# A minibinder against a mycobacterial DUF4242 protein

The binder covers a largely hydrophobic stretch of β-sheet, bordered by helices bearing acidic side chains, on a DUF4242 domain-containing protein from Mycobacteriales. All structures and outcomes described here are predictions from models and have not been checked by experiment.

Target sequence: MGMFVPRQACYLVEWYDPLLTDERLELTAARLDECVASMNADGSSVQLLMTLAVPTDEVVFGVFAASSEQVVAEACKRAGTPAQRLTIASRLGPA

Starting binder: QIDPLYAAEDADLRVRRPGAPIARARAVAEPLDDPSYVRLRVTFEGGDSVSFGVEGPSLSGPPRSRRERRERRREIAVFVVRLLLARLRAQ

In silico complex, binder last:
Amino acid sequence: MGMFVPRQACYLVEWYDPLLTDERLELTAARLDECVASMNADGSSVQLLMTLAVPTDEVVFGVFAASSEQVVAEACKRAGTPAQRLTIASRLGPA
Amino acid sequence: QIDPLYAAEDADLRVRRPGAPIARARAVAEPLDDPSYVRLRVTFEGGDSVSFGVEGPSLSGPPRSRRERRERRREIAVFVVRLLLARLRAQ
């Protein structure tokens, strides 16, 4: 608990949702949270840091910290929202 | 140059973090004198706002397609994410 852990890479996942609402976003995010928790319990290293939606573009972004791109893709697949695009975001540091 | 058109686009955002209700925010991207940089201003419901210059895409004219506009907005979304994550780490 007191050990400094190296940062993981961040990944940006993208989905299109032409029927996007706050309720749908919350349901998708909650589903992802459950899948991530299940995968961590099985020994994976993945965390959903936030979900960001741009309703006018009908797009949702998911931001993950994870040990690999494949782990992120698996989490999205399990949640029933397979990634339509997944890109590595540079490791984020303080301002 | 279509820097003002790029800056005229703003986006309503929905930001959901684990354990928190959905936050509403608006992001505006404005060009700077240095074409390598864009000022990004994000204002949250409740009045909090942050702004910063970020390295932006090279601008050669208005986006020529829906795909190109989406690509530019994705890049801005990455910077918004970086800002929000930095803010979370400061807590």

The binder's first strand pairs with the edge of the target's sheet at Thr51 and Ala53, while its second helix lies across the sheet's face. Each binder mutant is compared with the template, the best design so far.

## The interface rim and the sheet face

The first mutation, Ile22 to Val, shortens a loop residue resting on target Asp22 and Leu25. It is predicted to be harmless but brings no gain, so the template stands. Valine keeps target Leu25 and exchanges Asp22 for Glu26, apparently an even trade.

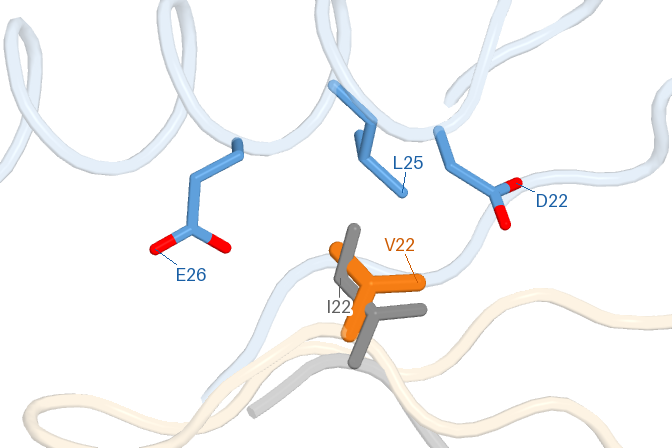
Ile22 to Val beside target Asp22, Leu25 and Glu26, with the old side chain gray, the new one orange and target residues blue. These views use one predicted model apiece and draw its polar contacts as dashes; some don't hold up in repeat predictions, and the text doesn't count them.

Leu84 to Ala trims a helix residue lying against target Met50. The mutant ranks worse. Alanine still reaches Met50, but probably buries less of it, and binder Leu85 loses that contact as Val81 gains it.

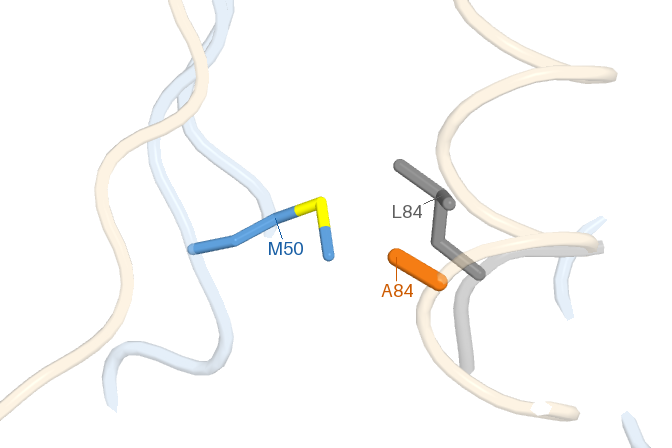
Leu84 to Ala beside target Met50.

Arg14 to Gln and Glu71 to Tyr replace residues that form salt bridges with target Asp22 and Arg85, respectively. Together they are predicted to impair binding. Gln14 keeps the strand pairing and hydrogen-bonds to Asp22, while Tyr71 has no steady partner. Either lost charge pair could be responsible.

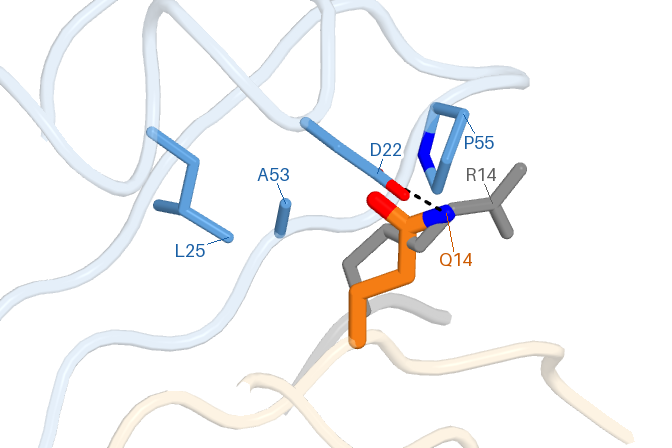
Arg14 to Gln near target Asp22, Leu25, Ala53 and Pro55.

Arg14 to Lys, at the bridge to target Asp22, is combined with Leu84 to His, over target Met50. The result is a poorer predicted binder. Lysine preserves its bridge, but binder Arg24 loses its own to Asp22. Histidine leaves Met50, perhaps being too polar for that surface.

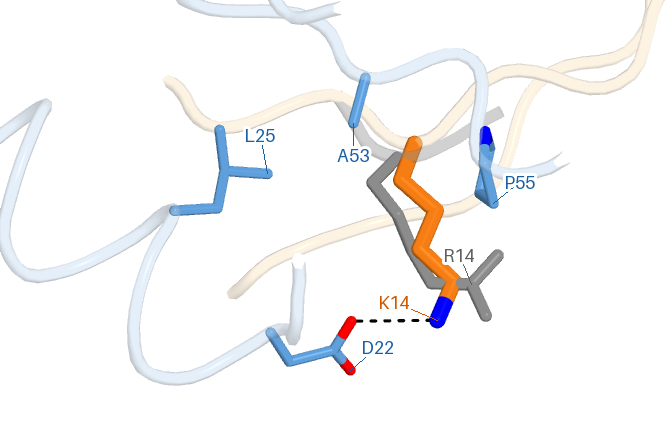
Arg14 to Lys near target Asp22, Leu25, Ala53 and Pro55.

Val81 to Met lengthens a helix residue that touches only target Val63. This mutant ranks better and becomes the template. Methionine reaches target Leu12, Met50, Leu52, Phe61 and Val63, suggesting that its flexible chain fills a hydrophobic hollow that valine leaves partly empty.

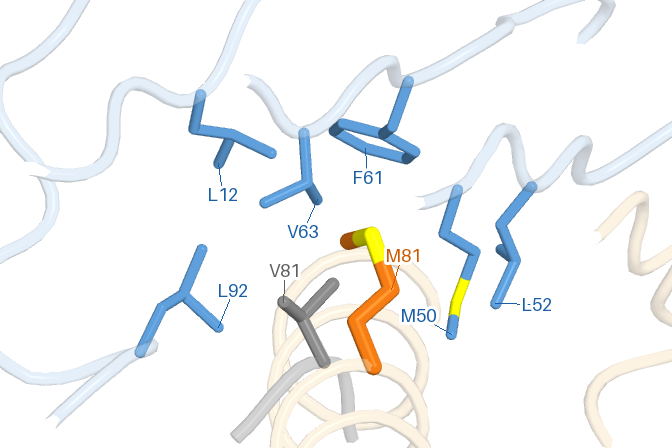
Val81 to Met among target Leu12, Met50, Leu52, Phe61 and Val63.

## The helix flanks, paired strand and adjoining loop

In this template, Arg70 leans on target Asp57, while Arg82 touches target Arg91 and Leu92 and hydrogen-bonds to the Arg91 backbone. Arg70 to Asn with Arg82 to Tyr is predicted to be harmful. Asn70 is seemingly too short to reach the target, and Tyr82 retains only Leu92. Their effects cannot be separated.

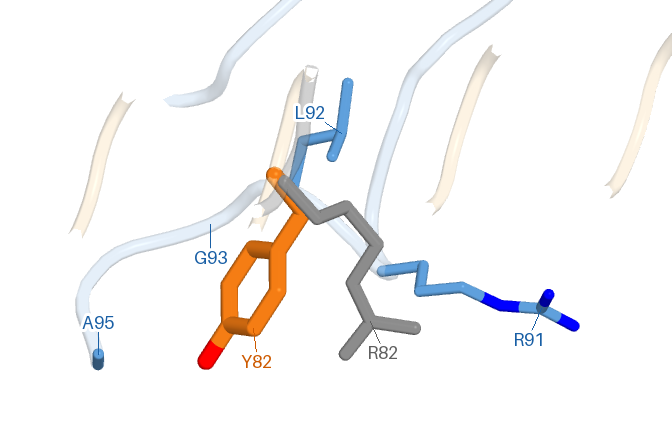
Arg82 to Tyr near target Arg91, Leu92 and Gly93.

Leu13 to Lys alters a strand residue against target Leu52, and Ile22 to Val accompanies it beside target Asp22, Leu25 and Glu26. The pair ranks far worse. The binder cannot be placed reliably, so its contacts are unknown. Since Val22 is tolerated in the first mutant, the likelier cause is lysine's charge beside a hydrophobic residue.

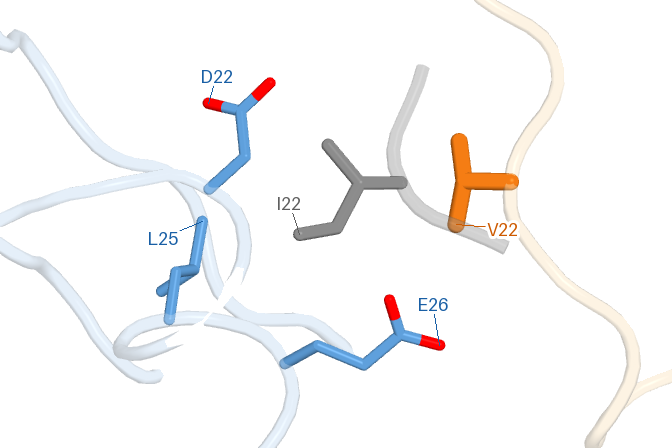
Ile22 to Val near target Asp22, Leu25 and Glu26, with the mutant superimposed on the template's pose.

Arg82 to Gln, beside target Arg91 and Leu92, comes with Leu84 to Phe, on target Met50. These mutations are predicted to impair binding severely. Glutamine preserves the packing and backbone hydrogen bond, whereas phenylalanine only grazes Met50, and binder Leu85 loses target Val63. A poorly fitting ring is plausible, although it is not tested alone.

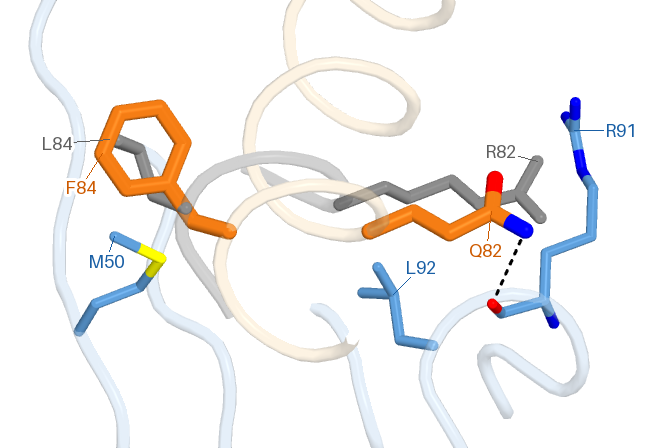
Arg82 to Gln and Leu84 to Phe with target Met50, Arg91 and Leu92.

Ile22 to Val is next made alone in the Met81 template, where isoleucine touches target Asp22, Leu25 and Glu26. The ranking is essentially unchanged, and isoleucine stays. Valine gives up Asp22 but gains a backbone hydrogen bond with Glu26, which may compensate. This further implicates Lys13 in the earlier pair.

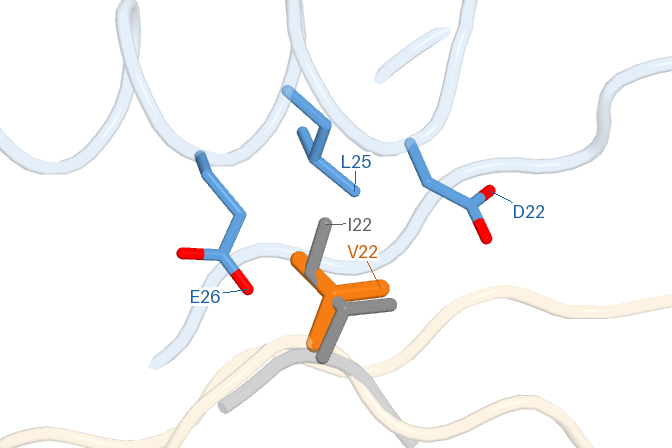
Ile22 to Val beside target Asp22, Leu25 and Glu26.

Arg70 to Phe removes a charge next to target Asp57, and Arg89 to Glu reverses one that brushes target Cys10, Leu49, Gly93 and Pro94. This mutant is a poorer predicted binder. Neither new residue holds a contact, and losing positive charge may be unfavorable against this acidic target.

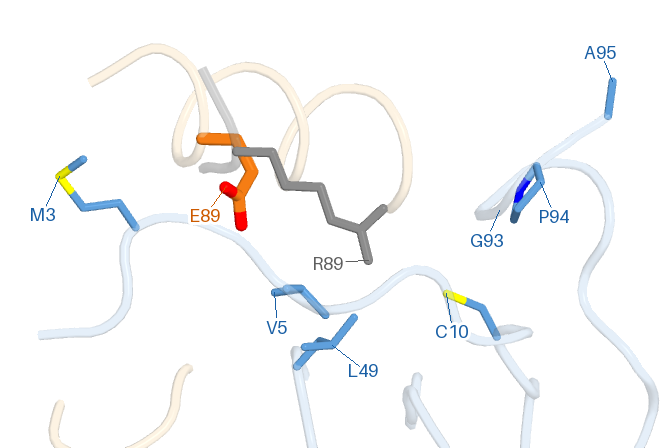
Arg89 to Glu near target Cys10, Leu49, Gly93 and Pro94.

Ile22 to Val, again beside target Asp22, Leu25 and Glu26, is now joined by Arg82 to Ala, next to target Arg91 and Leu92. The combination is predicted to improve binding, and both mutations enter the template. Val22 repeats its previous contacts, while Ala82 only skims Leu92. Because valine alone is neutral, the gain probably depends on alanine, which may relieve repulsion from target Arg91. Tyrosine and glutamine also remove that charge, but their companion mutations could mask any benefit.

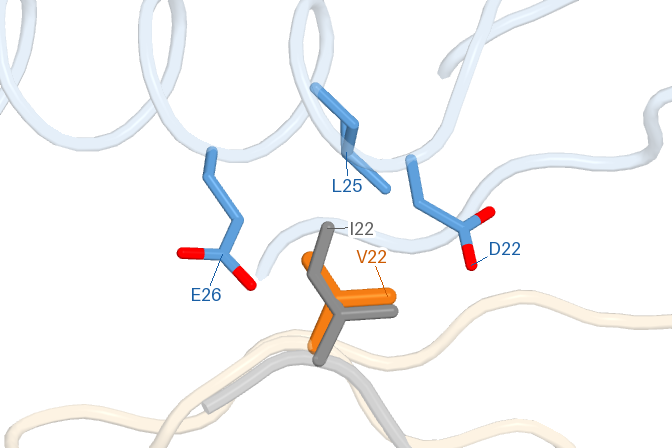
Ile22 to Val with target Asp22, Leu25 and Glu26.

## The middle of the helix

Arg74 to Pro replaces a residue that forms a salt bridge with target Glu14 and rests on target Phe61, near the like charge of Arg85. The mutant ranks far worse. Proline makes no lasting contact, and the binder shifts on the target. Both the lost bridge and proline's tendency to break helices may contribute.

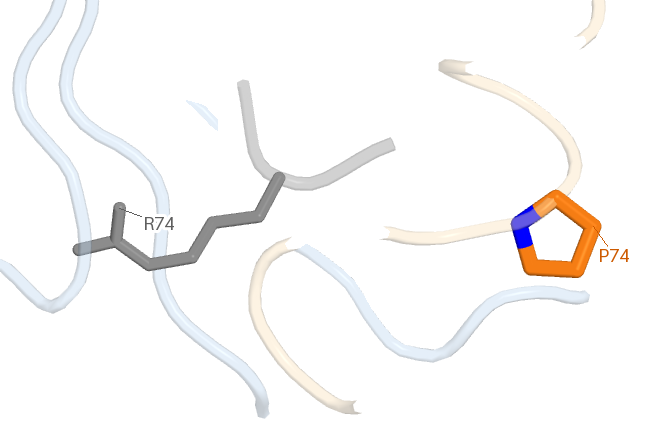
Arg74 to Pro, with the old binder superimposed on the new pose and no target residue near enough to draw.

Arg74 to Ile removes the same bridge, while Val80 to Phe enlarges a residue lying on target Leu52. Together they are predicted to be very harmful. The binder again shifts, with Ile74 against target Leu12 and Phe80 scarcely reaching target Met50 and Leu52. Both Arg74 mutants point to a need for the salt bridge, though the bulky ring may also interfere here.

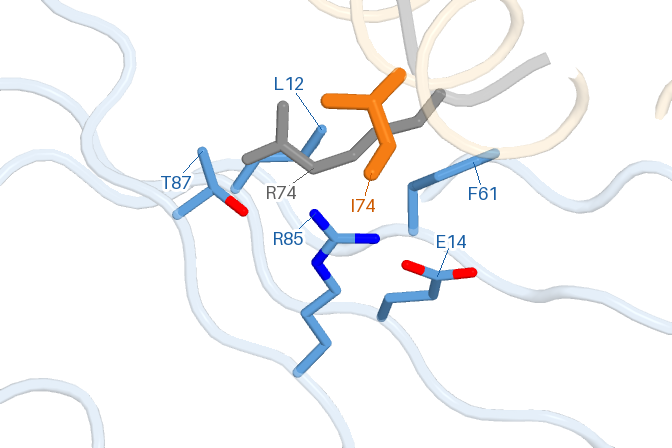
Arg74 to Ile near target Leu12, Glu14, Phe61 and Arg85, with the old binder superimposed on the new pose.

## The periphery and the helix face

Ala11 to Val, in the first strand, and Gly61 to Arg, in a loop, change residues with no steady target partner. The pair is predicted to be helpful, and both are carried forward. Val11 only brushes target Val54, and Arg61 remains free, so the contacts do not explain the gain.

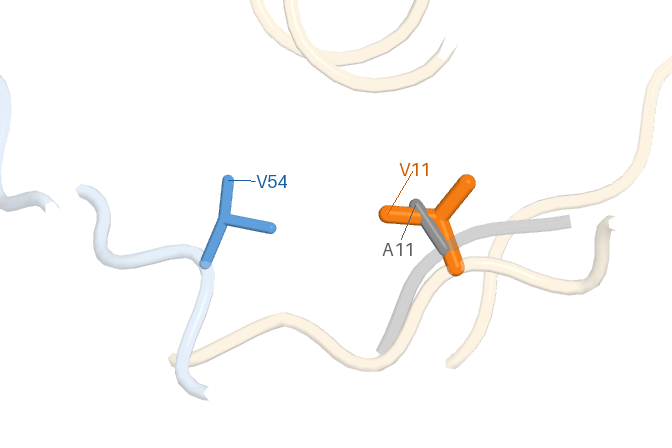
Ala11 to Val beside target Val54.

Ala77 to Leu enlarges a residue lightly touching target Leu52, Val54 and Phe61. It comes with Arg89 to Asn, where arginine now hydrogen-bonds to the backbone of target Leu92 and Gly93 and lies against Gly93 and Pro94. A far poorer predicted binder results. Leu77 presses on Phe61, Asn89 loses contact, and the salt bridge from binder Glu75 to target Arg91 disappears. Crowding beneath the helix, lost reach at its end, or both could be responsible.

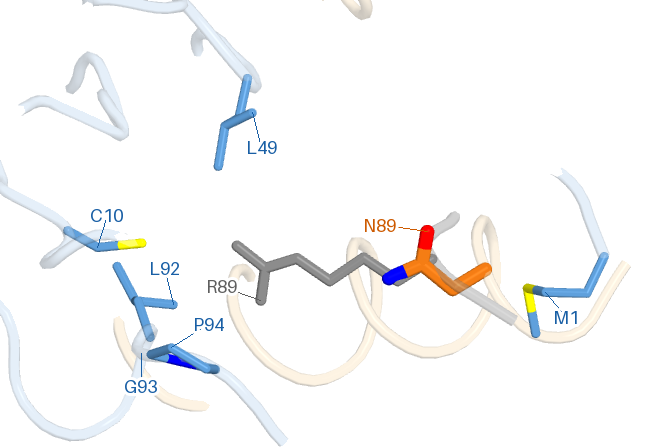
Arg89 to Asn near target Leu92, Gly93 and Pro94.

Arg17 to Val and Pro62 to Ala alter loop residues that lack steady target contacts in this template. Predicted binding is about the same, and neither is kept. Val17 meets target Met50, Ala62 stays free, and binder Arg89 loses target Pro94, small changes that may cancel.

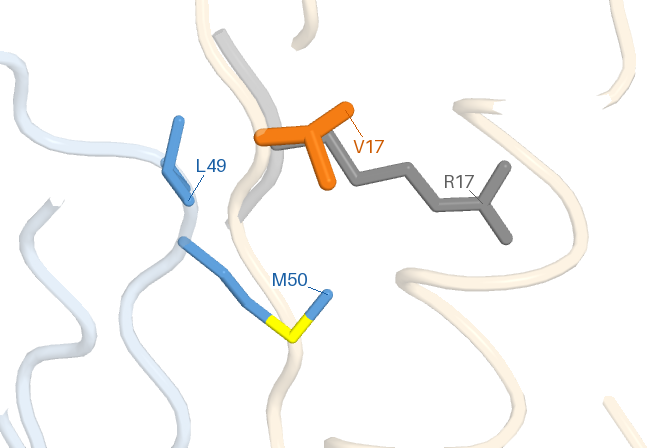
Arg17 to Val beside target Leu49 and Met50.

## The interface as a whole

The best design carries Ala11 to Val, Ile22 to Val, Gly61 to Arg, Val81 to Met and Arg82 to Ala. It ranks far better than the starting binder, and its interface is predicted with confidence.

Final binder: QIDPLYAAEDVDLRVRRPGAPVARARAVAEPLDDPSYVRLRVTFEGGDSVSFGVEGPSLSRPPRSRRERRERRREIAVFVMALLLARLRAQ

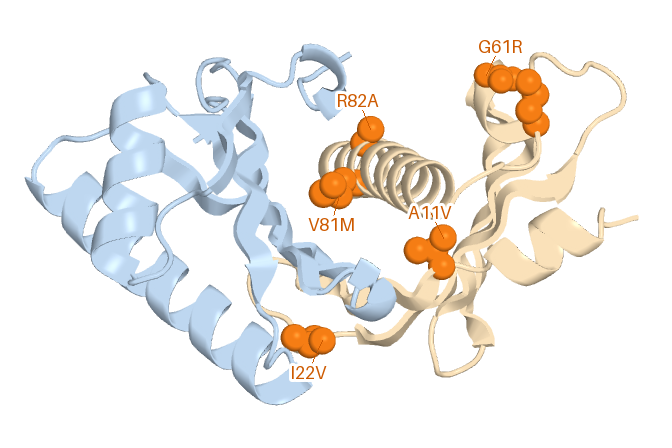
The final complex, with the target pale blue, the binder pale orange and side chains that differ from the start as orange spheres.

The predictions favor a hydrophobic center built on a long, flexible side chain at binder position 81, spanning target Leu12, Met50, Leu52, Phe61 and Val63. Aliphatic binder residues Leu13, Val15, Leu84 and Leu85 surround it. At the rim, they favor arginines facing acids: binder Arg14 and Arg24 at target Asp22, Arg16 at Asp33, Arg70 and Arg73 at Asp57, and Arg74 at Glu14. Binder positions 14 and 16 also supply the backbone pairing, and Arg89 reaches the target's terminal loop.

A small, uncharged residue appears preferable at binder position 82, while position 22 accepts isoleucine or valine. The clearest changes to avoid are proline at 74, alanine at 84 and lysine at 13. Bulkier residues at 77, 80 and 84, and replacements of Arg14, Arg70 or Arg89, also appear disfavored, although that evidence comes only from paired mutations.